# Interface mutations in a nanobody designed against a YdhR family protein

The target was a YdhR family protein from Paraburkholderia saeva.

Target sequence: MIGVFVTFRYGDNFDERAVRKIAETARGKFEVMPGLRSKAFTFNSGKREATNFYVWESEDAAKAFFIDELLDRVTGLYGVRPDVEFVQIAALVENAPQSHRPRVSPSARRTGASPCPRPARMRRGRRPGRPAETGIAARAVTWRGHTTGLC

Starting nanobody, numbered sequentially rather than by an antibody scheme: QVQLVESGGGLVQAGGSLRLSCAASGRTSSILYSAWFRQAPGKEREFVAAVYRGGNTLYADSVKGRFTISRDNAKNTVFLQMNSLKPEDTAVYYCAASGLDDDSPLSLFSDYWGQGTQVTVSS

Predicted complex (target, then binder):
Amino acid sequence: MIGVFVTFRYGDNFDERAVRKIAETARGKFEVMPGLRSKAFTFNSGKREATNFYVWESEDAAKAFFIDELLDRVTGLYGVRPDVEFVQIAALVENAPQSHRPRVSPSARRTGASPCPRPARMRRGRRPGRPAETGIAARAVTWRGHTTGLC
Amino acid sequence: QVQLVESGGGLVQAGGSLRLSCAASGRTSSILYSAWFRQAPGKEREFVAAVYRGGNTLYADSVKGRFTISRDNAKNTVFLQMNSLKPEDTAVYYCAASGLDDDSPLSLFSDYWGQGTQVTVSS
């Protein structure tokens, strides 16, 4: 596994709504991206930057994606050339989402609530992902023609 | 601006082999990766294999060691060699591609899909 940080330093051109919208519209594209294990779309309004973090299955897969032609097109689309940094991953921890939350305060109580989310209802069209279990299924369902150029 | 046409599907006995082809036409130089997906009746579409422009290949765990994806750049054709076929490989197989598209100033990628080809593996 390898990590990749991709940082867009917008400066005065930073627009939080645009950055959020880019992430929302591109989610489905990256859910089916071959060799991609996960991607977090992040931003820091104080620094006026967006930093995306990728986890790739291999360095070869990541380098096959981050070719100069892609970076050039991303630069044209967003008006800034991103910094791309490859990092070694010492450990990756993925926790399963909780299926229940007690409505009563903290602690180890296990009270089932009626509105306990049914994974089926949330899994199909809304959540990007319970991919921790079978990311393949989410990838297969959500590969779409909606693109907004989201490196 | 890319058209994909699959061929090579059919009926085969368990343990047999098939070779699927996906011929691409149009702006094929923009393709970043090509992939095969499959969908069995009553199941969600699932990833099978992919090849990136640079030649890197990726496989689903269920097909590793049995299937091989390859590309013939001169013919703009991607192949899926399927060996040691099992009944659970029975599905419609779809070729897909994603291209770096500059026809729209707001898009980075365009996705293309073939029509699908049926693969049936009998016991």
């Amino acid at each position: 596994m390898i990590g990749v940080f991709v940082t867009f330093r917008y400066g005065d051109n930073f627009d939080e709504r645009a950055v959020r919208k880019i992430a929302e519209t591109a989610r489905g594209k990256f859910e089916v991206m071959p060799g991609l294990r996960s991607k977090a779309f992040t931003f820091n309004s104080g620094k006026r930057e967006a930093t995306n973090f990728y986890v790739w299955e291999s360095e070869d897969a990541a380098k096959a994606f981050f070719i100069d032609e892609l970076l050039d097109r991303v630069t044209g689309l967003y008006g800034v050339r991103p910094d791309v940094e490859f990092v070694q991953i010492a450990a990756l921890v993925e926790n399963a989402p909780q299926s229940h939350r007690p409505r009563v305060s903290p602690s180890a109580r296990r009270t089932g609530a009626s509105p306990c989310p049914r994974p089926a209802r949330m899994r199909r069209g809304r959540r990007p992902g319970r991919p921790a279990e079978t990311g393949i299924a989410a990838r297969a369902v959500t590969w779409r023609g909606h693109t907004t150029g989201l490196c | 601006q890319v058209q994909l046409v699959e061929s090579g599907g059919g009926l085969v006995q368990a343990g047999g082999s098939l070779r699927l082809s996906c011929a691409a036409s149009g702006r094929t130089s923009s393709i970043l990766y090509s992939a095969w997906f499959r969908q069995a009746p009553g199941k969600e579409r699932e990833f099978v294999a992919a090849v990136y422009r640079g030649g890197n290949t990726l496989y689903a765990d269920s097909v590793k060691g049995r299937f091989t994806i390859s590309r013939d750049n001169a013919k703009n054709t991607v192949f899926l060699q399927m060996n040691s076929l099992k009944p659970e490989d029975t599905a419609v197989y779809y070729c897909a591609a994603s291209g770096l598209d500059d026809d729209s100033p707001l898009s980075l990628f365009s996705d293309y899909w073939g029509q699908g080809t049926q693969v049936t593996v009998s016991s």

Nothing was measured in the lab: the structures were predicted, and every effect was judged from a model's assessment of the interface.

## Tyrosines of CDR1 and CDR2

The first variant carried Y52F in CDR2 and came out far behind the starting design in the prediction. The binder's Y52 had rested against target P34, A64 and F65 and formed a hydrogen bond to the P34 backbone. Phenylalanine keeps the ring but lacks the hydroxyl, so that bond may have helped to anchor the nanobody. The variant could not be placed reliably on the target, and the starting design remained the reference.

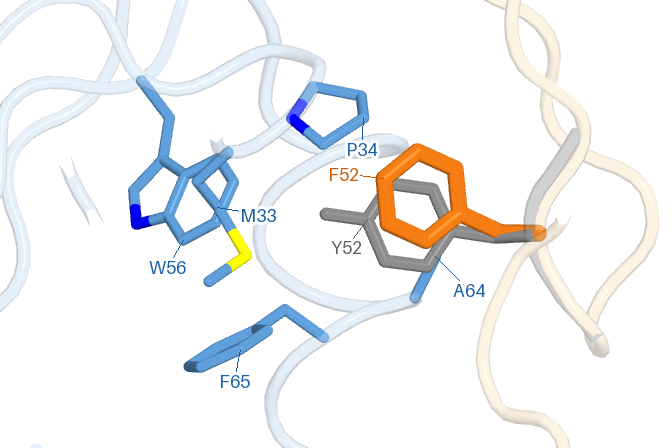
Y52F laid onto the earlier pose near target M33, P34, W56, A64 and F65, with the old side chain gray, the new one orange and the target's residues blue. Here and below, any dashes link polar atoms that lie close in one sampled model; a bond that most other predictions lack is treated as absent in the text.

With Y33F in CDR1, computed binding also fell sharply. The tyrosine had touched target P34, whereas the phenylalanine, in a shifted pose, also reached M33, W143 and R144. A backbone hydrogen bond to target R73 passed from the binder's L100 to its D101. No hydrogen bond had been seen for Y33 itself, so the contacts did not explain the size of the loss. The mutation was dropped.

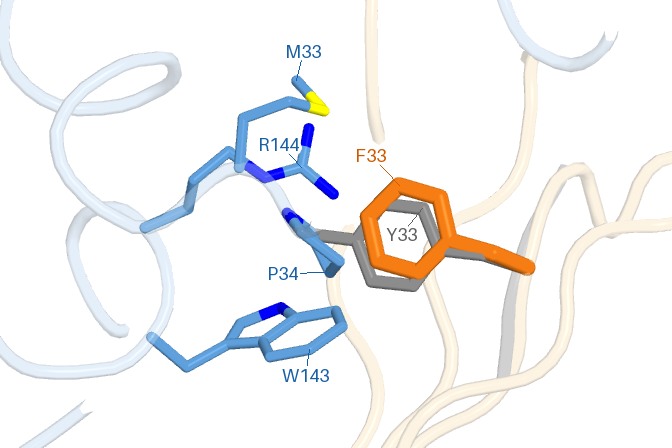
Y33F with target M33, P34, W143 and R144, the old binder laid onto the new pose.

## Contacts with the R73 helix and the P34 loop

L100F in CDR3 strengthened the modelled interaction. The leucine had lain against target E69 and L70, with its backbone hydrogen-bonded to R73. The phenylalanine lost that bond but packed against I67, E69, L70 and R73, while the binder's L32 left I67 and its L108 left L70. A broad ring probably covered these aliphatic residues and the stems of the charged side chains better than leucine did. This variant became the reference.

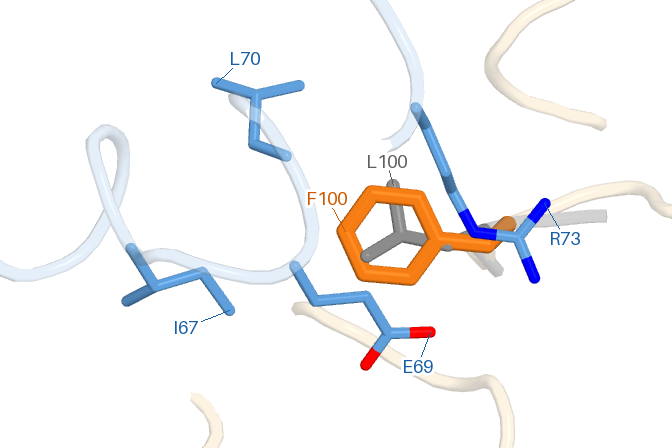
L100F beside target I67, E69, L70 and R73.

The pair L58K in CDR2 and S104T in CDR3 came out far behind in the prediction. The binder's L58 had packed against target P34. Lysine kept that contact, added V32 and hydrogen-bonded to the backbone of E31. T104 formed hydrogen bonds with target R73, where the serine had had no lasting partner. As the pose moved, however, CDR1 gained contacts while the binder's F47 lost P34, and its Y52 lost both F65 and the bond to the P34 backbone. The new polar contacts apparently did not make up for the disturbed grip on this loop. Neither mutation could be blamed alone, and neither was kept.

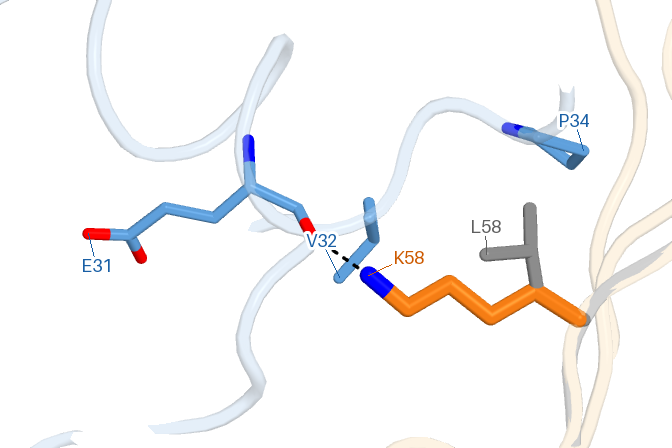
L58K with target E31, V32 and P34, the old binder laid onto the new pose.

Y52F was then made in the F100 reference, and computed binding went down. This time a pose was obtained, in which the ring still touched target P34 and A64 but had lost F65 and the hydrogen bond to P34. Both tests thus suggested that the hydroxyl helped to seat the ring, and tyrosine was retained.

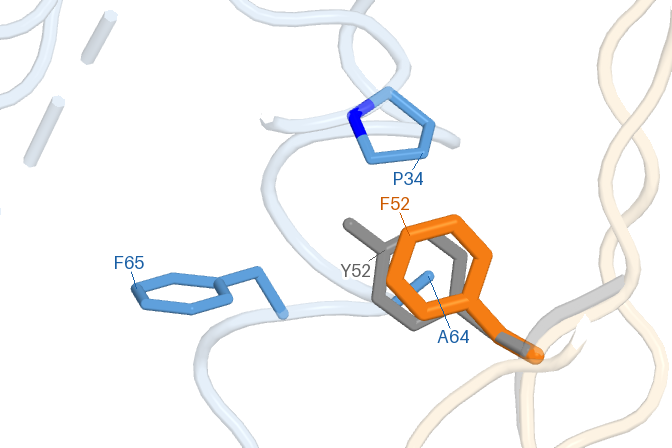
Y52F with target P34, A64 and F65, the old binder laid onto the new pose.

F100N left the modelled interaction much weaker. The phenylalanine had spanned target I67, E69, L70 and R73, and with asparagine no dependable pose emerged. A small polar amide is presumably a poor cover for that surface. The predicted order at this position, phenylalanine ahead of leucine ahead of asparagine, fitted a need for hydrophobic bulk, and F100 stayed.

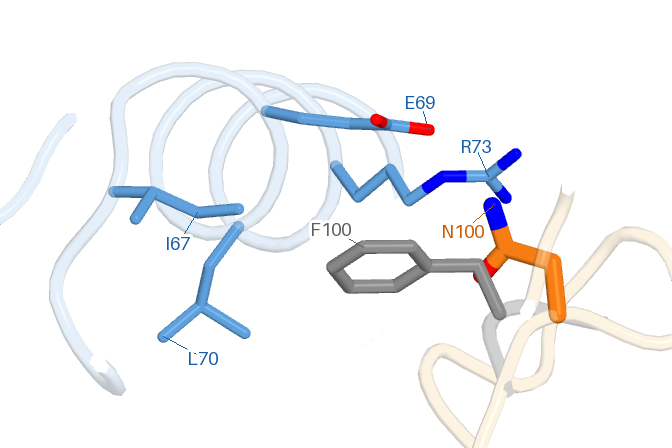
F100N laid onto the earlier pose beside target I67, E69, L70 and R73.

## The F65 patch and the rim of the interface

A variant combining L32F in CDR1 with S104D in CDR3 came out ahead in the prediction. In the reference, the binder's L32 had touched only target F65, and the larger phenylalanine reached I67 as well. Neither serine nor aspartate at position 104 made a persistent contact. Elsewhere, the binder's L108 traded target L77 for L70, and its D111 lost a salt bridge to K29. Fuller hydrophobic packing by F32 was the likelier explanation, although the pair did not separate the two effects. Both mutations entered the reference.

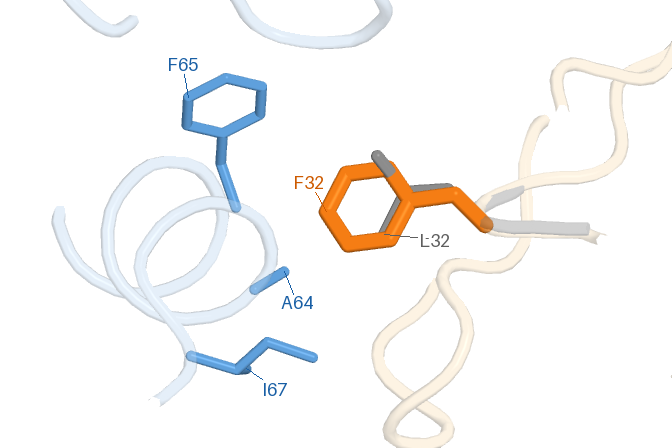
L32F with target A64, F65 and I67, the old binder laid onto the new pose.

Computed binding went down with L106D in CDR3. The leucine had only grazed target R130 and W143. The aspartate formed a salt bridge with K21 on a target helix, and the binder's L108 regained L77. These added contacts did not account for the decline, though an exposed salt bridge often yields little because both charges must shed water. The reference was unchanged.

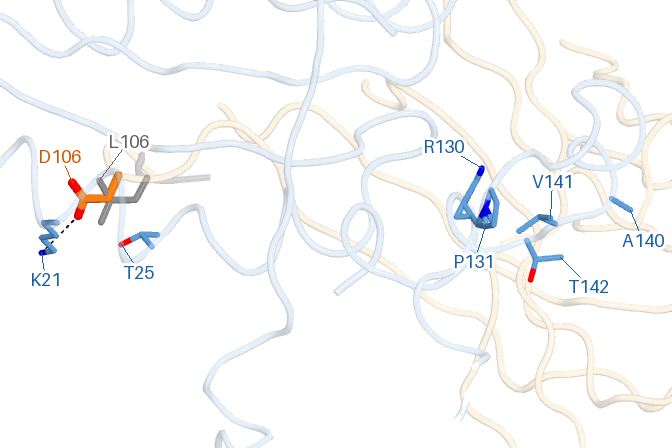
L106D near target K21, T25, R130, P131 and the stretch from A140 to T142.

Introducing F32W, Y33F, N56S and L106F together made the modelled interaction far weaker. The binder's W32 kept target F65 but lost I67, while F33 and S56 touched the same residues as their predecessors, M33 and P34 for the former and A64 for the latter. F106 found new packing on target K21, I22 and T25. The binder's L108 and W113 also gained contacts, but its Y52 no longer packed against P34. Y33F was a suspect, given its earlier result, but the loss could not be assigned to one mutation. The whole set was discarded.

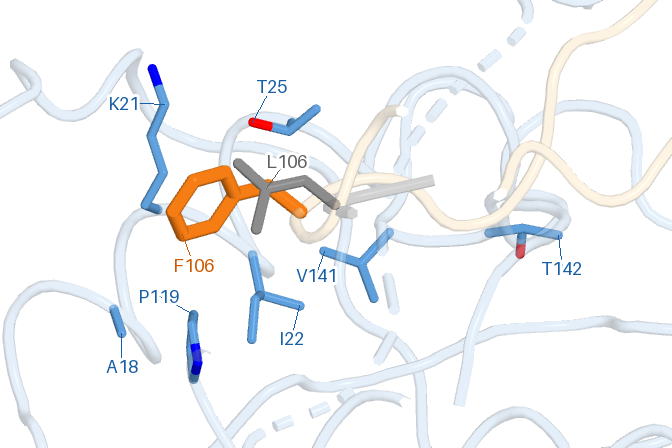
L106F near target A18, K21, I22, T25, P119, V141 and T142.

N56V alone, in CDR2, left computed binding about level. The asparagine had touched target A64, and valine touched D60 as well. The binder's L58 picked up target G35 and its D111 recovered the salt bridge to K29, while its Y52 lost F65. These changes may have cancelled out, and the position seemed to accept either a polar or a nonpolar side chain of this size. The variant was not adopted.

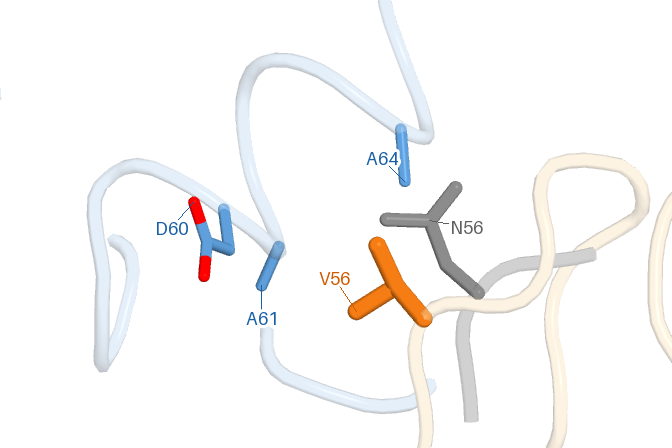
N56V beside target D60, A61 and A64.

Y33F paired with R53K in CDR2 fell behind the reference in the prediction. The ring at binder position 33 still lay against target M33 and P34. Lysine preserved the salt bridge to target E69 but lost the packing that arginine had made against the same residue. Either mutation could have contributed, although every variant containing Y33F had lowered computed binding. Y33 and R53 were both retained.

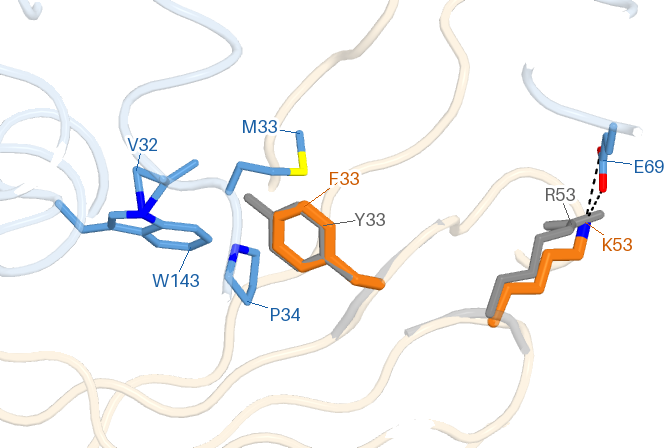
Y33F and R53K with target V32, M33, P34, E69 and W143, the old binder laid onto the new pose.

The modelled interaction grew stronger when G54T and N56V in CDR2 were combined with L106D and L108V in CDR3. The binder's T54 reached target A64, which glycine had not contacted, and V56 again covered D60 and A64. The shorter V108 lay against target R73 and V74, where leucine had touched L70 and V74. D106 merely brushed T25 and L77, without its earlier salt bridge. The binder's F37 also gained target V32, and its L58 gained G35.

On their own, N56V had been neutral and L106D unfavorable. The gain therefore probably came from G54T, L108V or the way the mutations worked together, perhaps by letting compact branched side chains settle against the helices. All were carried into the new reference.

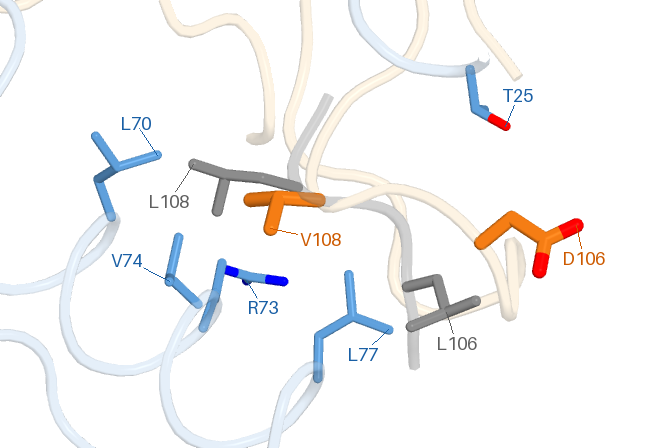
L108V and L106D with target T25, L70, R73, V74 and L77, the old binder laid onto the new pose.

V56G together with D111S in CDR3 lowered computed binding. Glycine gave up the valine's packing on target D60 and A64, leaving only a faint touch on D60. S111 lost the aspartate's marginal contacts with target K29 and V32. The binder's Y52 moved from F65 toward D60 and A61, its F32 gained A64, and its Y33 and F37 lost M33 and V32, respectively. Removing the side chain at position 56 may have let CDR2 slide, but a role for D111S could not be excluded. Neither was kept.

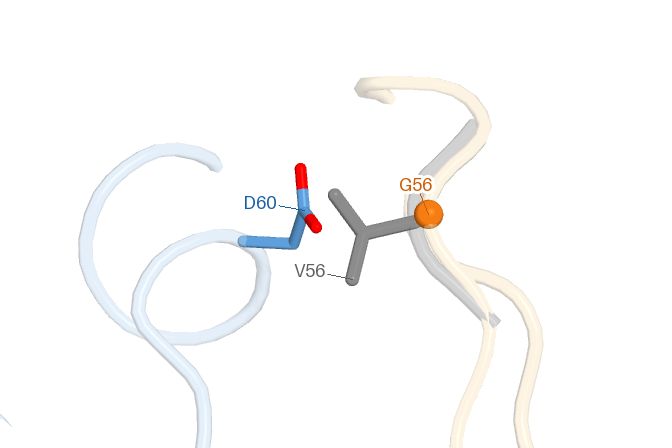
V56G beside target D60, the old binder laid onto the new pose.

## CDR3 and the K29 helix

S98G in CDR3 came out ahead in the prediction. Neither residue made a steady contact with the target, so the effect was presumably indirect. In the shifted pose, the binder's F109 gained target F30 and released L70, its D111 and W113 packed against V32, and its L58 lost G35. Glycine takes up less room and allows more backbone conformations, which may have let CDR3 fit the helix running from K29 to V32. This variant became the reference.

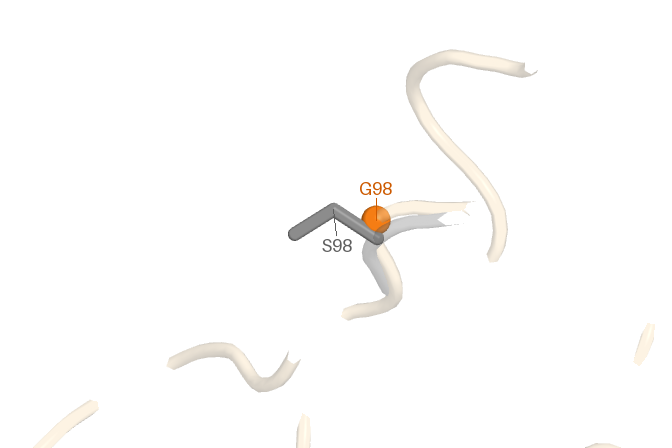
S98G, with the old binder laid onto the new pose and no target residue near enough to be drawn.

Reverting position 104 with D104S made little difference to computed binding. In this reference, the binder's D104 formed a salt bridge with target K29, whereas serine only skimmed K29 and L77. The bridge thus appeared dispensable. This also pointed to L32F as the source of the earlier paired gain, though the background had since changed. D104 was left in place.

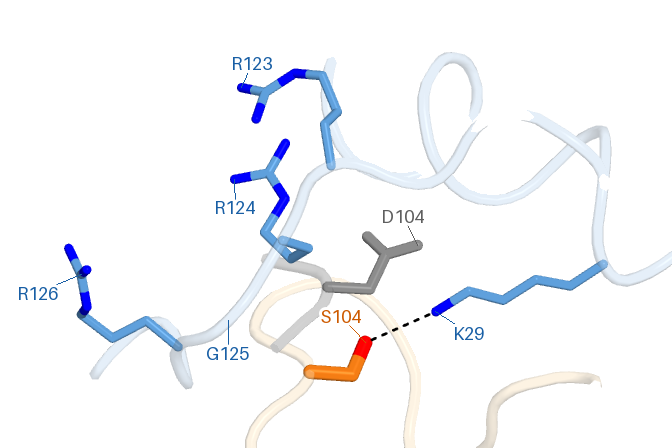
D104S near target K29 and the stretch from R123 to R126.

With S110V in CDR3, the modelled interaction got weaker. The serine had lightly touched target K29, and valine had no stable partner. The binder's V108 lost target R73 and L77 and its D111 lost V32, although its F32 regained I67 and its F109 regained L70. A bulkier, branched residue may have distorted the loop and displaced its neighbors. Serine was retained.

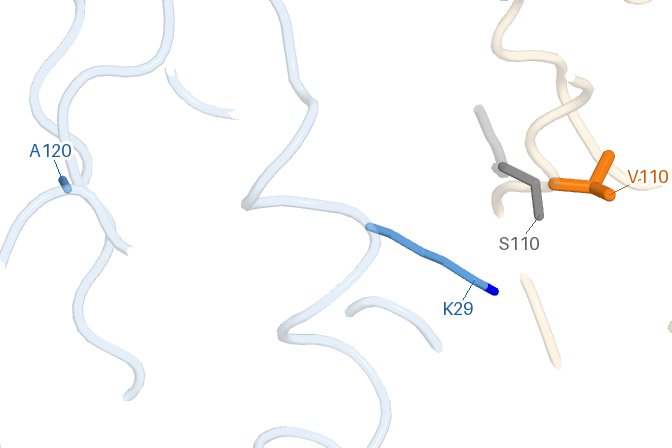
S110V near target K29 and A120.

## The complex as a whole

The best design overall was the S98G variant, which carried L32F, G54T, N56V, S98G, L100F, S104D, L106D and L108V. It came out far ahead of the starting nanobody in the prediction, and its interface was modelled with confidence.

Final sequence: QVQLVESGGGLVQAGGSLRLSCAASGRTSSIFYSAWFRQAPGKEREFVAAVYRTGVTLYADSVKGRFTISRDNAKNTVFLQMNSLKPEDTAVYYCAAGGFDDDDPDSVFSDYWGQGTQVTVSS

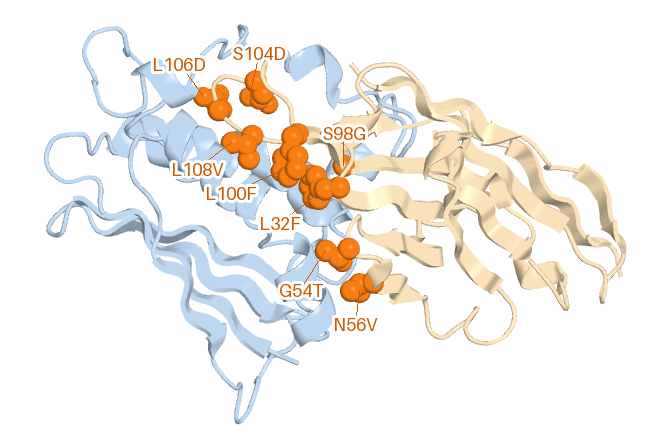
The whole final complex, with the target pale blue, the binder pale orange and the side chains that differ from the start shown as orange spheres.

## What the target wants from a binder

The predictions favored a largely aromatic and hydrophobic surface around target M33, P34 and F65, supplied by the binder's F32, Y33, F47, A50, Y52 and L58, with F37 and W113 against nearby V32. Tyrosine was preferred to phenylalanine at position 52, where it hydrogen-bonded to the P34 backbone, and at position 33, for reasons the contacts left unclear.

Across target I67, E69, L70 and R73, a large hydrophobic ring at binder position 100 was favored. Compact branched residues at 54, 56 and 108 suited the helical surfaces around target A64 and V74, although they were only shown to help as part of a group. Within CDR3, glycine at 98 and serine at 110 were preferred, probably because they let the loop lay F109 against target K29, F30, M33 and F65.

Charge pairs linked the binder's R53, D102 and D104 to target E69, R73 and K29, respectively, but forming a salt bridge did not by itself ensure higher computed binding. The predictions argued against removing either tyrosine hydroxyl, placing a small polar residue at 100, putting valine at 110, or gaining contacts at the rim at the expense of the hold on target P34.